# A minibinder at the surface of GTP cyclohydrolase I

The starting design is an 86-residue minibinder that rests its first and fourth helices against GTP cyclohydrolase I from Finegoldia. Every structure and binding effect described here is a computational prediction, not a measurement.

Target sequence: MITYKLDVYILEDYIDLLIKKLGEEKIITIGNYDYCYTTSKVKGHFMPNDLANNFSGEKNIINEVDEIKLEFRTTENNIKKCIQIIEDVHPYEECVYDIFEIKNFK

Starting binder: SSALLGLSLAERQEIALKILGKVLLMFHLIGDRPGGKEEVEAVFREEVRPIATEREFRELVEAFRAFLDGRITFKQLARRQAEAMR

Binder helix 1 runs past target Tyr14 and Leu17 toward Lys20, Lys21 and Glu24. Helix 4 covers the target segment from Glu87 to Glu93 and reaches the loop holding target Phe55. Each mutant is compared with its parent, the best design up to that point.

## Helix 1 beside target Tyr14

The first mutant combines Leu20→Glu and Gly21→Trp. Binder Leu20 only grazes target Tyr14, while the backbone of Gly21 hydrogen-bonds to it. The modelled interface deteriorates sharply, and the binder has no reliable placement. Either the new charge or the new bulk could be responsible.

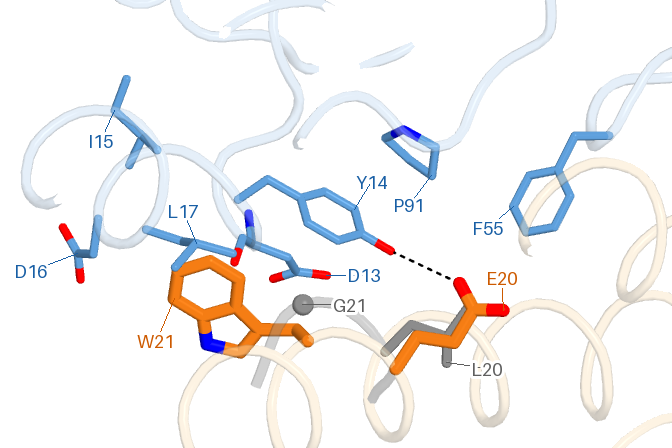
Leu20→Glu and Gly21→Trp near target Asp13, Tyr14 and Leu17, with old side chains gray, new ones orange and target residues blue. Here and below, any dashes link polar atoms that lie close in one sampled model; the discussion ignores those that don't recur across predictions.

Leu20→Glu alone changes just the residue at the fringe of target Tyr14. It is predicted to be damaging, though less so than the pair, and the pose is again uncertain. So light a contact hardly explains the loss; leucine may help support the binder's own fold.

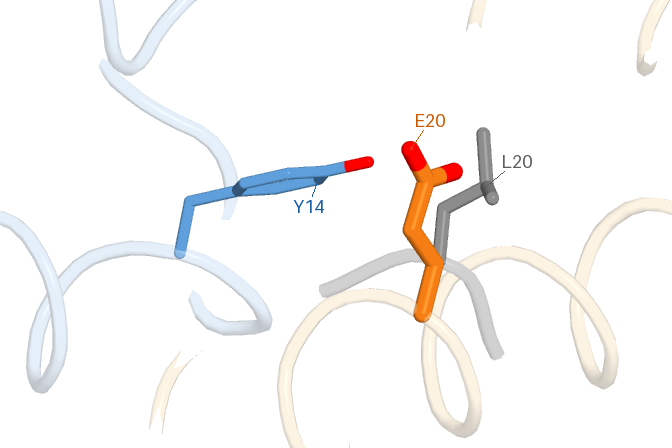
Leu20→Glu beside target Tyr14.

Gly21→Trp, at the backbone contact with target Tyr14, now comes with Leu29→Tyr, which replaces a leucine lying against target Lys20. The pair is predicted to be severely damaging, leaving no trustworthy contacts to inspect. Tryptophan is never tested alone, but both mutants carrying it suggest that the helix passes too close to the target here for a large ring.

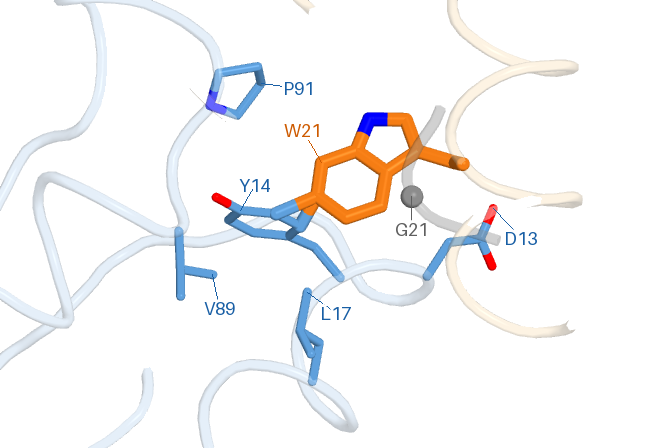
Gly21→Trp among target Asp13, Tyr14, Leu17, Val89 and Pro91.

## The binder's tail and the surface around target Val89

Arg86→Gln alters the binder's terminal residue, which hydrogen-bonds to the backbone of target Asn54. The mutation is predicted to be tolerated, with no real gain, and is not kept. Glutamine merely brushes Asn54, and binder Leu24 loses contact with target Tyr14. A hydrogen bond at a flexible chain end is probably worth little.

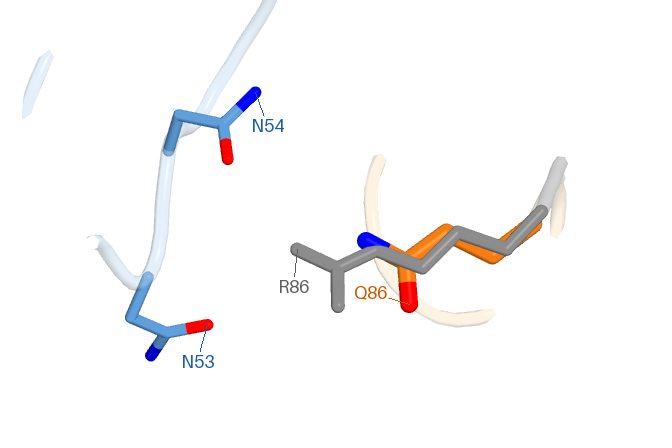
Arg86→Gln beside target Asn53 and Asn54.

Phe74→Arg and Lys75→Arg change neighbours on helix 4. Phe74 nestles against target Tyr14, Val89 and Pro91, while Lys75 hydrogen-bonds to the target backbone at Glu87, His90 and Tyr92. The modelled interface holds about level, and the parent stays. Arg74 lies against target Asp88 and Val89 and bonds to the backbone of Asp88 and His90, whereas Arg75 keeps only the backbone bond to Glu87. Packing along helix 1 also shifts, so gains and losses may cancel.

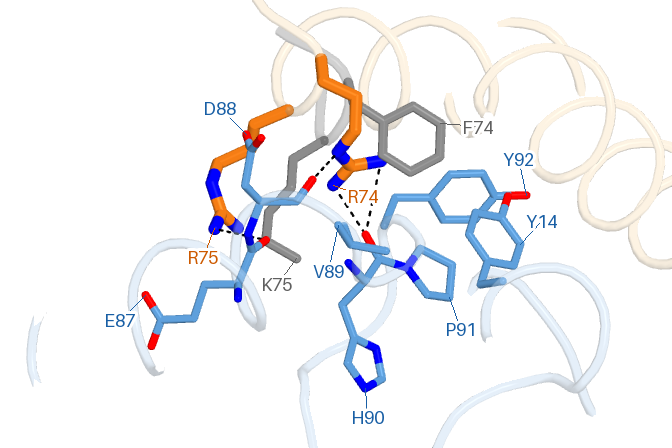
Phe74→Arg and Lys75→Arg against target Tyr14 and the segment from Glu87 to Tyr92.

The next mutant pairs Leu24→Gln, at a leucine touching target Tyr14 and Leu17, with Arg86→Gln, at the tail's link to target Asn54. This combination is predicted to be advantageous and becomes the parent. Gln24 still touches target Leu17, while Gln86 makes no lasting contact. Because Arg86→Gln alone changes little, Gln24 is the likelier contributor. A polar amide may suit the nearby target backbone, although this mutant's contacts do not explain the gain.

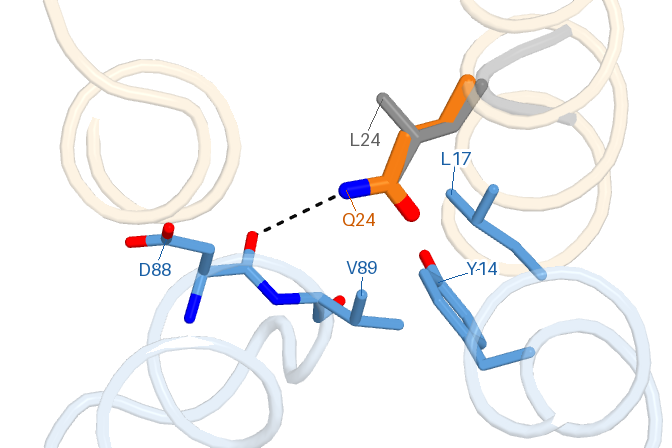
Leu24→Gln among target Tyr14, Leu17, Asp88 and Val89.

## Along the target helix from Asp13 to Glu24

His28→Val and Arg79→Thr shorten a side chain on each contacting helix. Binder His28 lies across target Leu17, Lys20 and Lys21 and hydrogen-bonds to Glu24. Binder Arg79 forms a salt bridge with target Glu93, touches Phe55 and bonds to the Asn53 backbone. The modelled interface deteriorates greatly, and no dependable pose emerges. Both replacements probably lack the reach for those partners, and their branching suits helices poorly, but their effects cannot be separated.

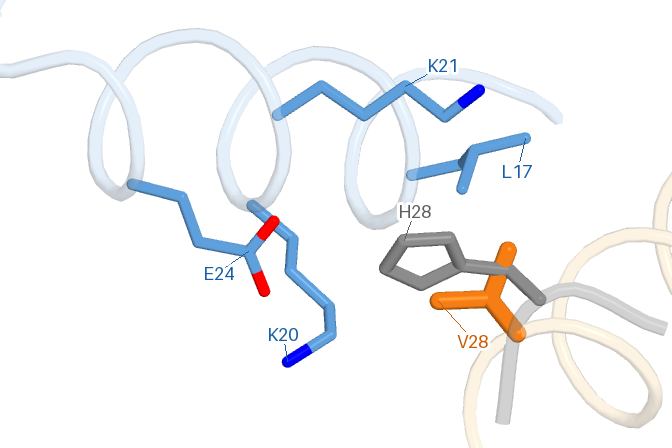
His28→Val facing target Leu17, Lys20, Lys21 and Glu24.

Lys18→Arg and Leu20→Pro replace a lysine resting on target Asp13 and the leucine skimming target Tyr14. Together they are predicted to be damaging. Arg18 gains a salt bridge with Asp13, but binder His28 and Leu29 lose target Lys20, and binder Lys75 loses the salt bridge it makes with target Glu87 in the parent. Proline cannot donate a helical hydrogen bond, so it may distort helix 1 enough to outweigh the local gain.

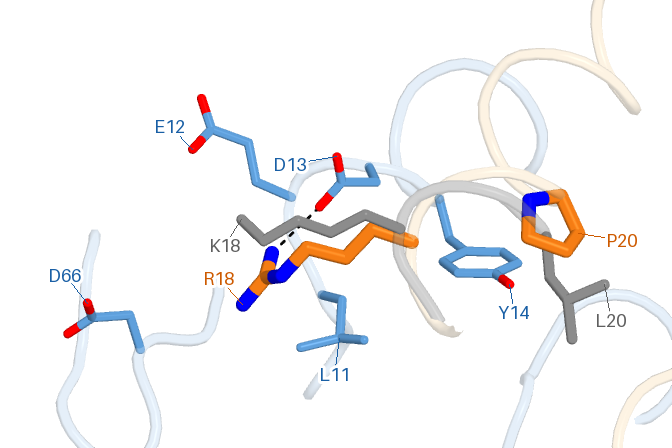
Lys18→Arg and Leu20→Pro near target Leu11, Glu12, Asp13 and Tyr14.

His28→Arg changes only the ring that spans target Leu17, Lys20 and Lys21 and bonds to Glu24. The predicted damage is severe, and the binder cannot be placed with confidence. Although arginine could in principle pair with Glu24, it gives up the ring and brings positive charge close to the target lysines, a plausible source of repulsion.

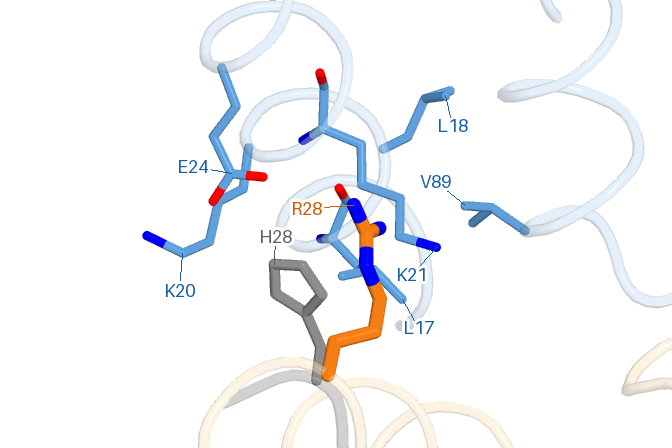
His28→Arg laid onto the parent's pose, near target Leu17, Lys20, Lys21 and Glu24.

## Helix 4 and the contacts alongside it

Lys18→His alters the contact with target Asp13, while Phe74→Trp enlarges the ring seated against target Tyr14, Val89, His90 and Pro91. With both, the modelled interface deteriorates markedly. His18 hydrogen-bonds to Asp13, but Trp74 makes only glancing contacts. Binder His28 also loses its bond to target Glu24, and binder Lys75 its salt bridge. The larger ring may fit poorly and shift the binder, though His18 could share the blame.

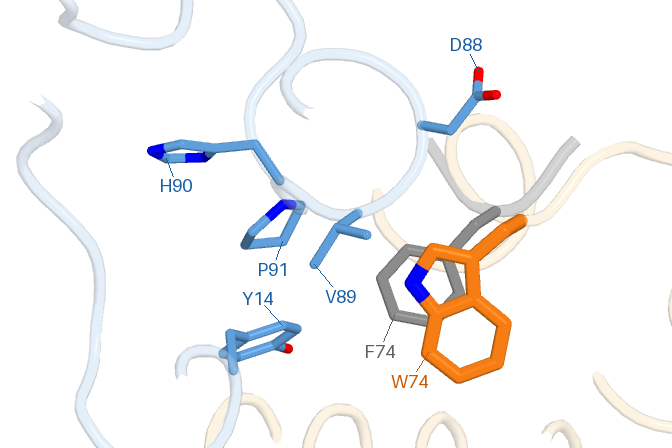
Phe74→Trp beside target Tyr14, Asp88, Val89, His90 and Pro91.

Phe74→Tyr adds a hydroxyl to that same ring, and Glu83→Asp shortens a residue that scarcely reaches target Asn53. This mutant is predicted to be damaging. Tyr74 keeps most of the packing and hydrogen-bonds to target Tyr14, but the bond between Tyr14 and binder Gly21 disappears, as does the Lys75 salt bridge. The hydroxyl may compete for Tyr14, so that a new hydrogen bond simply displaces an existing one.

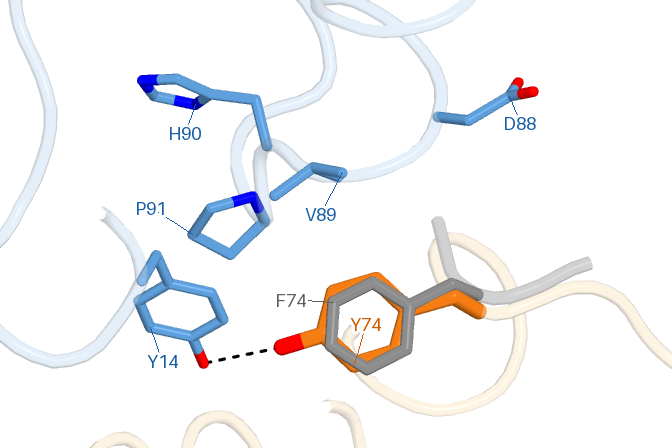
Phe74→Tyr near target Tyr14, Val89 and Pro91.

On helix 1, Lys18→Gly removes the side chain touching target Asp13, and Leu29→Glu puts an acid where leucine meets target Lys20. The modelled interface deteriorates steeply, with no credible pose to show whether Glu29 pairs with that lysine. Glycine may loosen the helix, and lost packing at either site could add to the cost.

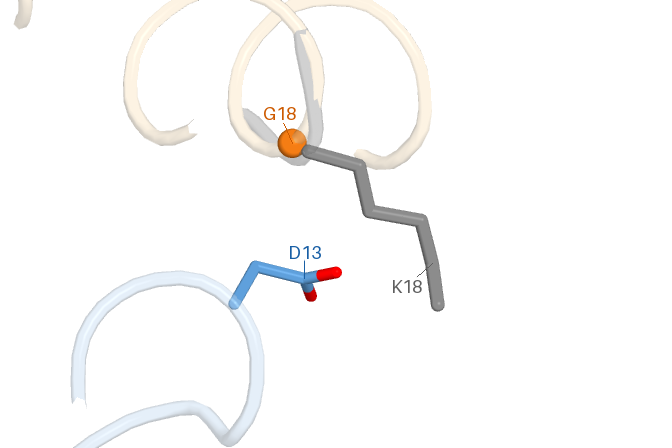
Lys18→Gly laid onto the parent's pose, beside target Asp13.

Lys75→Tyr replaces the lysine that bonds to the target backbone at Glu87, His90 and Tyr92 and pairs with the charge of Glu87. It is predicted to be highly damaging, and the binder's position becomes uncertain. Lysine's compact, charged tip can serve a cluster of carbonyl oxygens, which a neutral, rigid phenol probably cannot.

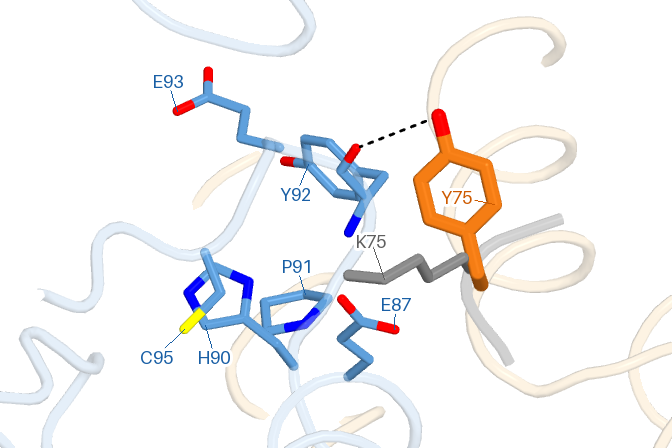
Lys75→Tyr at target Glu87, His90, Tyr92 and Glu93.

Ala78→Val enlarges a small residue tucked against target Phe55 and Pro91. The change is predicted to be tolerated but brings no advantage, so alanine stays. Valine retains Pro91 and loses Phe55, suggesting that the extra bulk fits without adding useful packing.

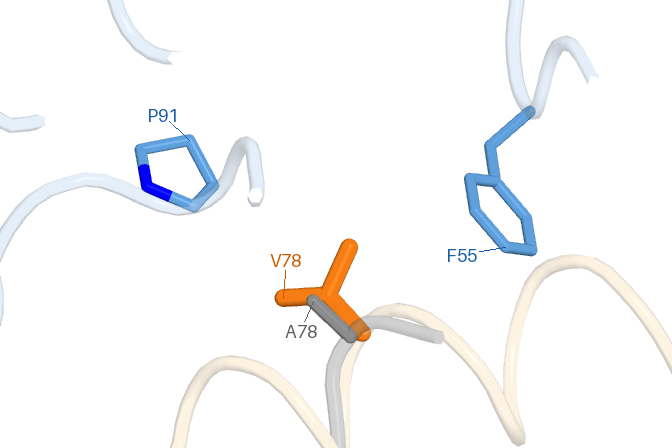
Ala78→Val beside target Phe55 and Pro91.

## Around the rim of the interface

His28→Tyr offers a larger ring to target Leu17, Lys20, Lys21 and Glu24, all partners of the histidine. The modelled interface fares about the same, and the parent is retained. Tyrosine preserves the packing and the Glu24 hydrogen bond while also leaning on Glu24. A ring with a polar group seems able to do histidine's job.

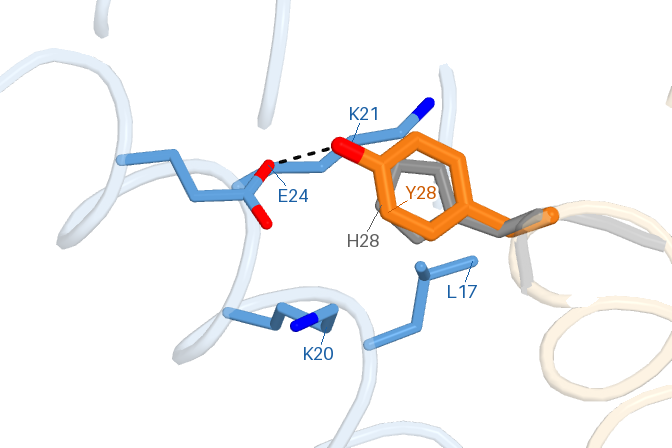
His28→Tyr facing target Leu17, Lys20, Lys21 and Glu24.

Ala10→Val and Gln13→Arg lie early in helix 1, where Ala10 has no consistent target partner and Gln13 just skirts target Phe55 and Ser56. The modelled interface improves, and both mutations pass into the parent. Arg13 hydrogen-bonds to the backbone of target Asn54, Val10 lightly meets target Gly57, and binder Leu17 gains packing against target Tyr92. The pair probably secures this end of the helix to the target loop, though neither is tested alone.

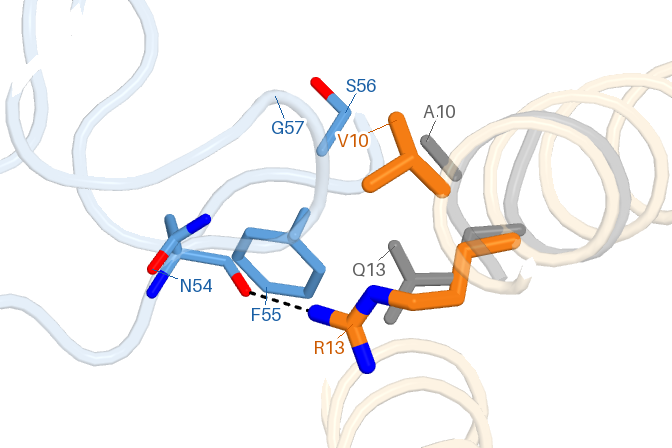
Ala10→Val and Gln13→Arg along target Asn54, Phe55, Ser56 and Gly57.

Lys75→Arg, now by itself, changes the charged group held by target Glu87 and the nearby backbone. It is predicted to be damaging. Arginine keeps the backbone bond to Glu87 but loses those to target His90 and Tyr92, along with the salt bridge. Its broad, flat tip probably fits this site less well. In the earlier tolerated pair, made on a different parent, Arg74 may have compensated.

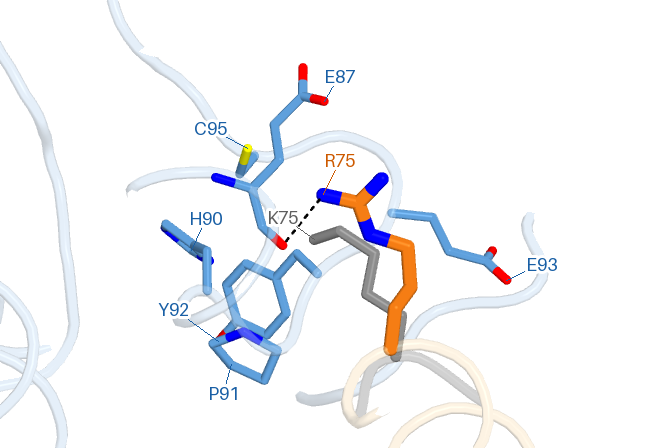
Lys75→Arg at target Glu87, His90, Tyr92 and Glu93.

His28→Tyr is made again on the parent carrying Val10 and Arg13, where histidine still contacts target Leu17, Lys20, Lys21 and Glu24. Here it is predicted to be advantageous and is kept. Tyrosine makes the same contacts as before, including the added packing on Glu24, so these do not explain the different outcome. Perhaps a better hold at the other end of helix 1 lets the larger ring contribute more.

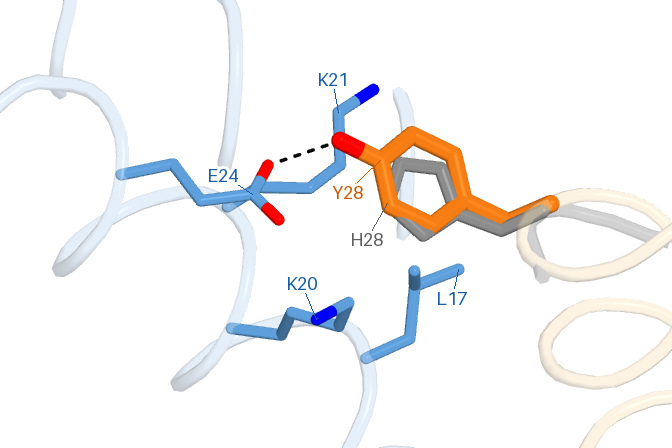
His28→Tyr against target Leu17, Lys20, Lys21 and Glu24.

## The interface as a whole

The best design carries Ala10→Val, Gln13→Arg, Leu24→Gln, His28→Tyr and Arg86→Gln. Its interface is modelled with confidence and is predicted to be far better than the starting one. In this complex, binder Gln24 also hydrogen-bonds to the backbone of target Asp88 and Val89, which a leucine side chain cannot do.

Final binder: SSALLGLSLVERREIALKILGKVQLMFYLIGDRPGGKEEVEAVFREEVRPIATEREFRELVEAFRAFLDGRITFKQLARRQAEAMQ

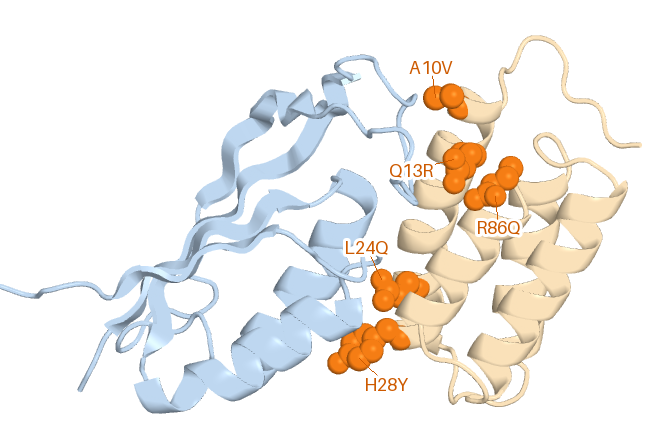
The whole final complex, with the target pale blue, the binder pale orange and side chains that differ from the start as orange spheres.

On helix 1, the predictions favor glycine at binder position 21, close against target Tyr14, and glutamine at 24, within reach of the target backbone. Position 28 suits a ring that can lie along the target helix and hydrogen-bond to Glu24, with tyrosine matching or surpassing histidine depending on the parent. Valine at 10 and arginine at 13 together extend the contact to the target's Asn54 loop.

On helix 4, they favor lysine at 75 for the target backbone around Glu87 to Tyr92, and phenylalanine at 74 against target Tyr14 and Pro91, although paired arginines are tolerated. Alanine or valine serves at 78, and the best design retains Arg79 opposite target Glu93.

The predictions argue against glutamate at binder position 20, arginine at 28, and tyrosine or a lone arginine substitution at 75. Less directly, paired mutations warn against tryptophan at 21, larger rings at 74, short branched residues at 28 and 79, and introducing proline or glycine into helix 1. Across this surface, a new bond appears to be worth little when it comes at the cost of established contacts.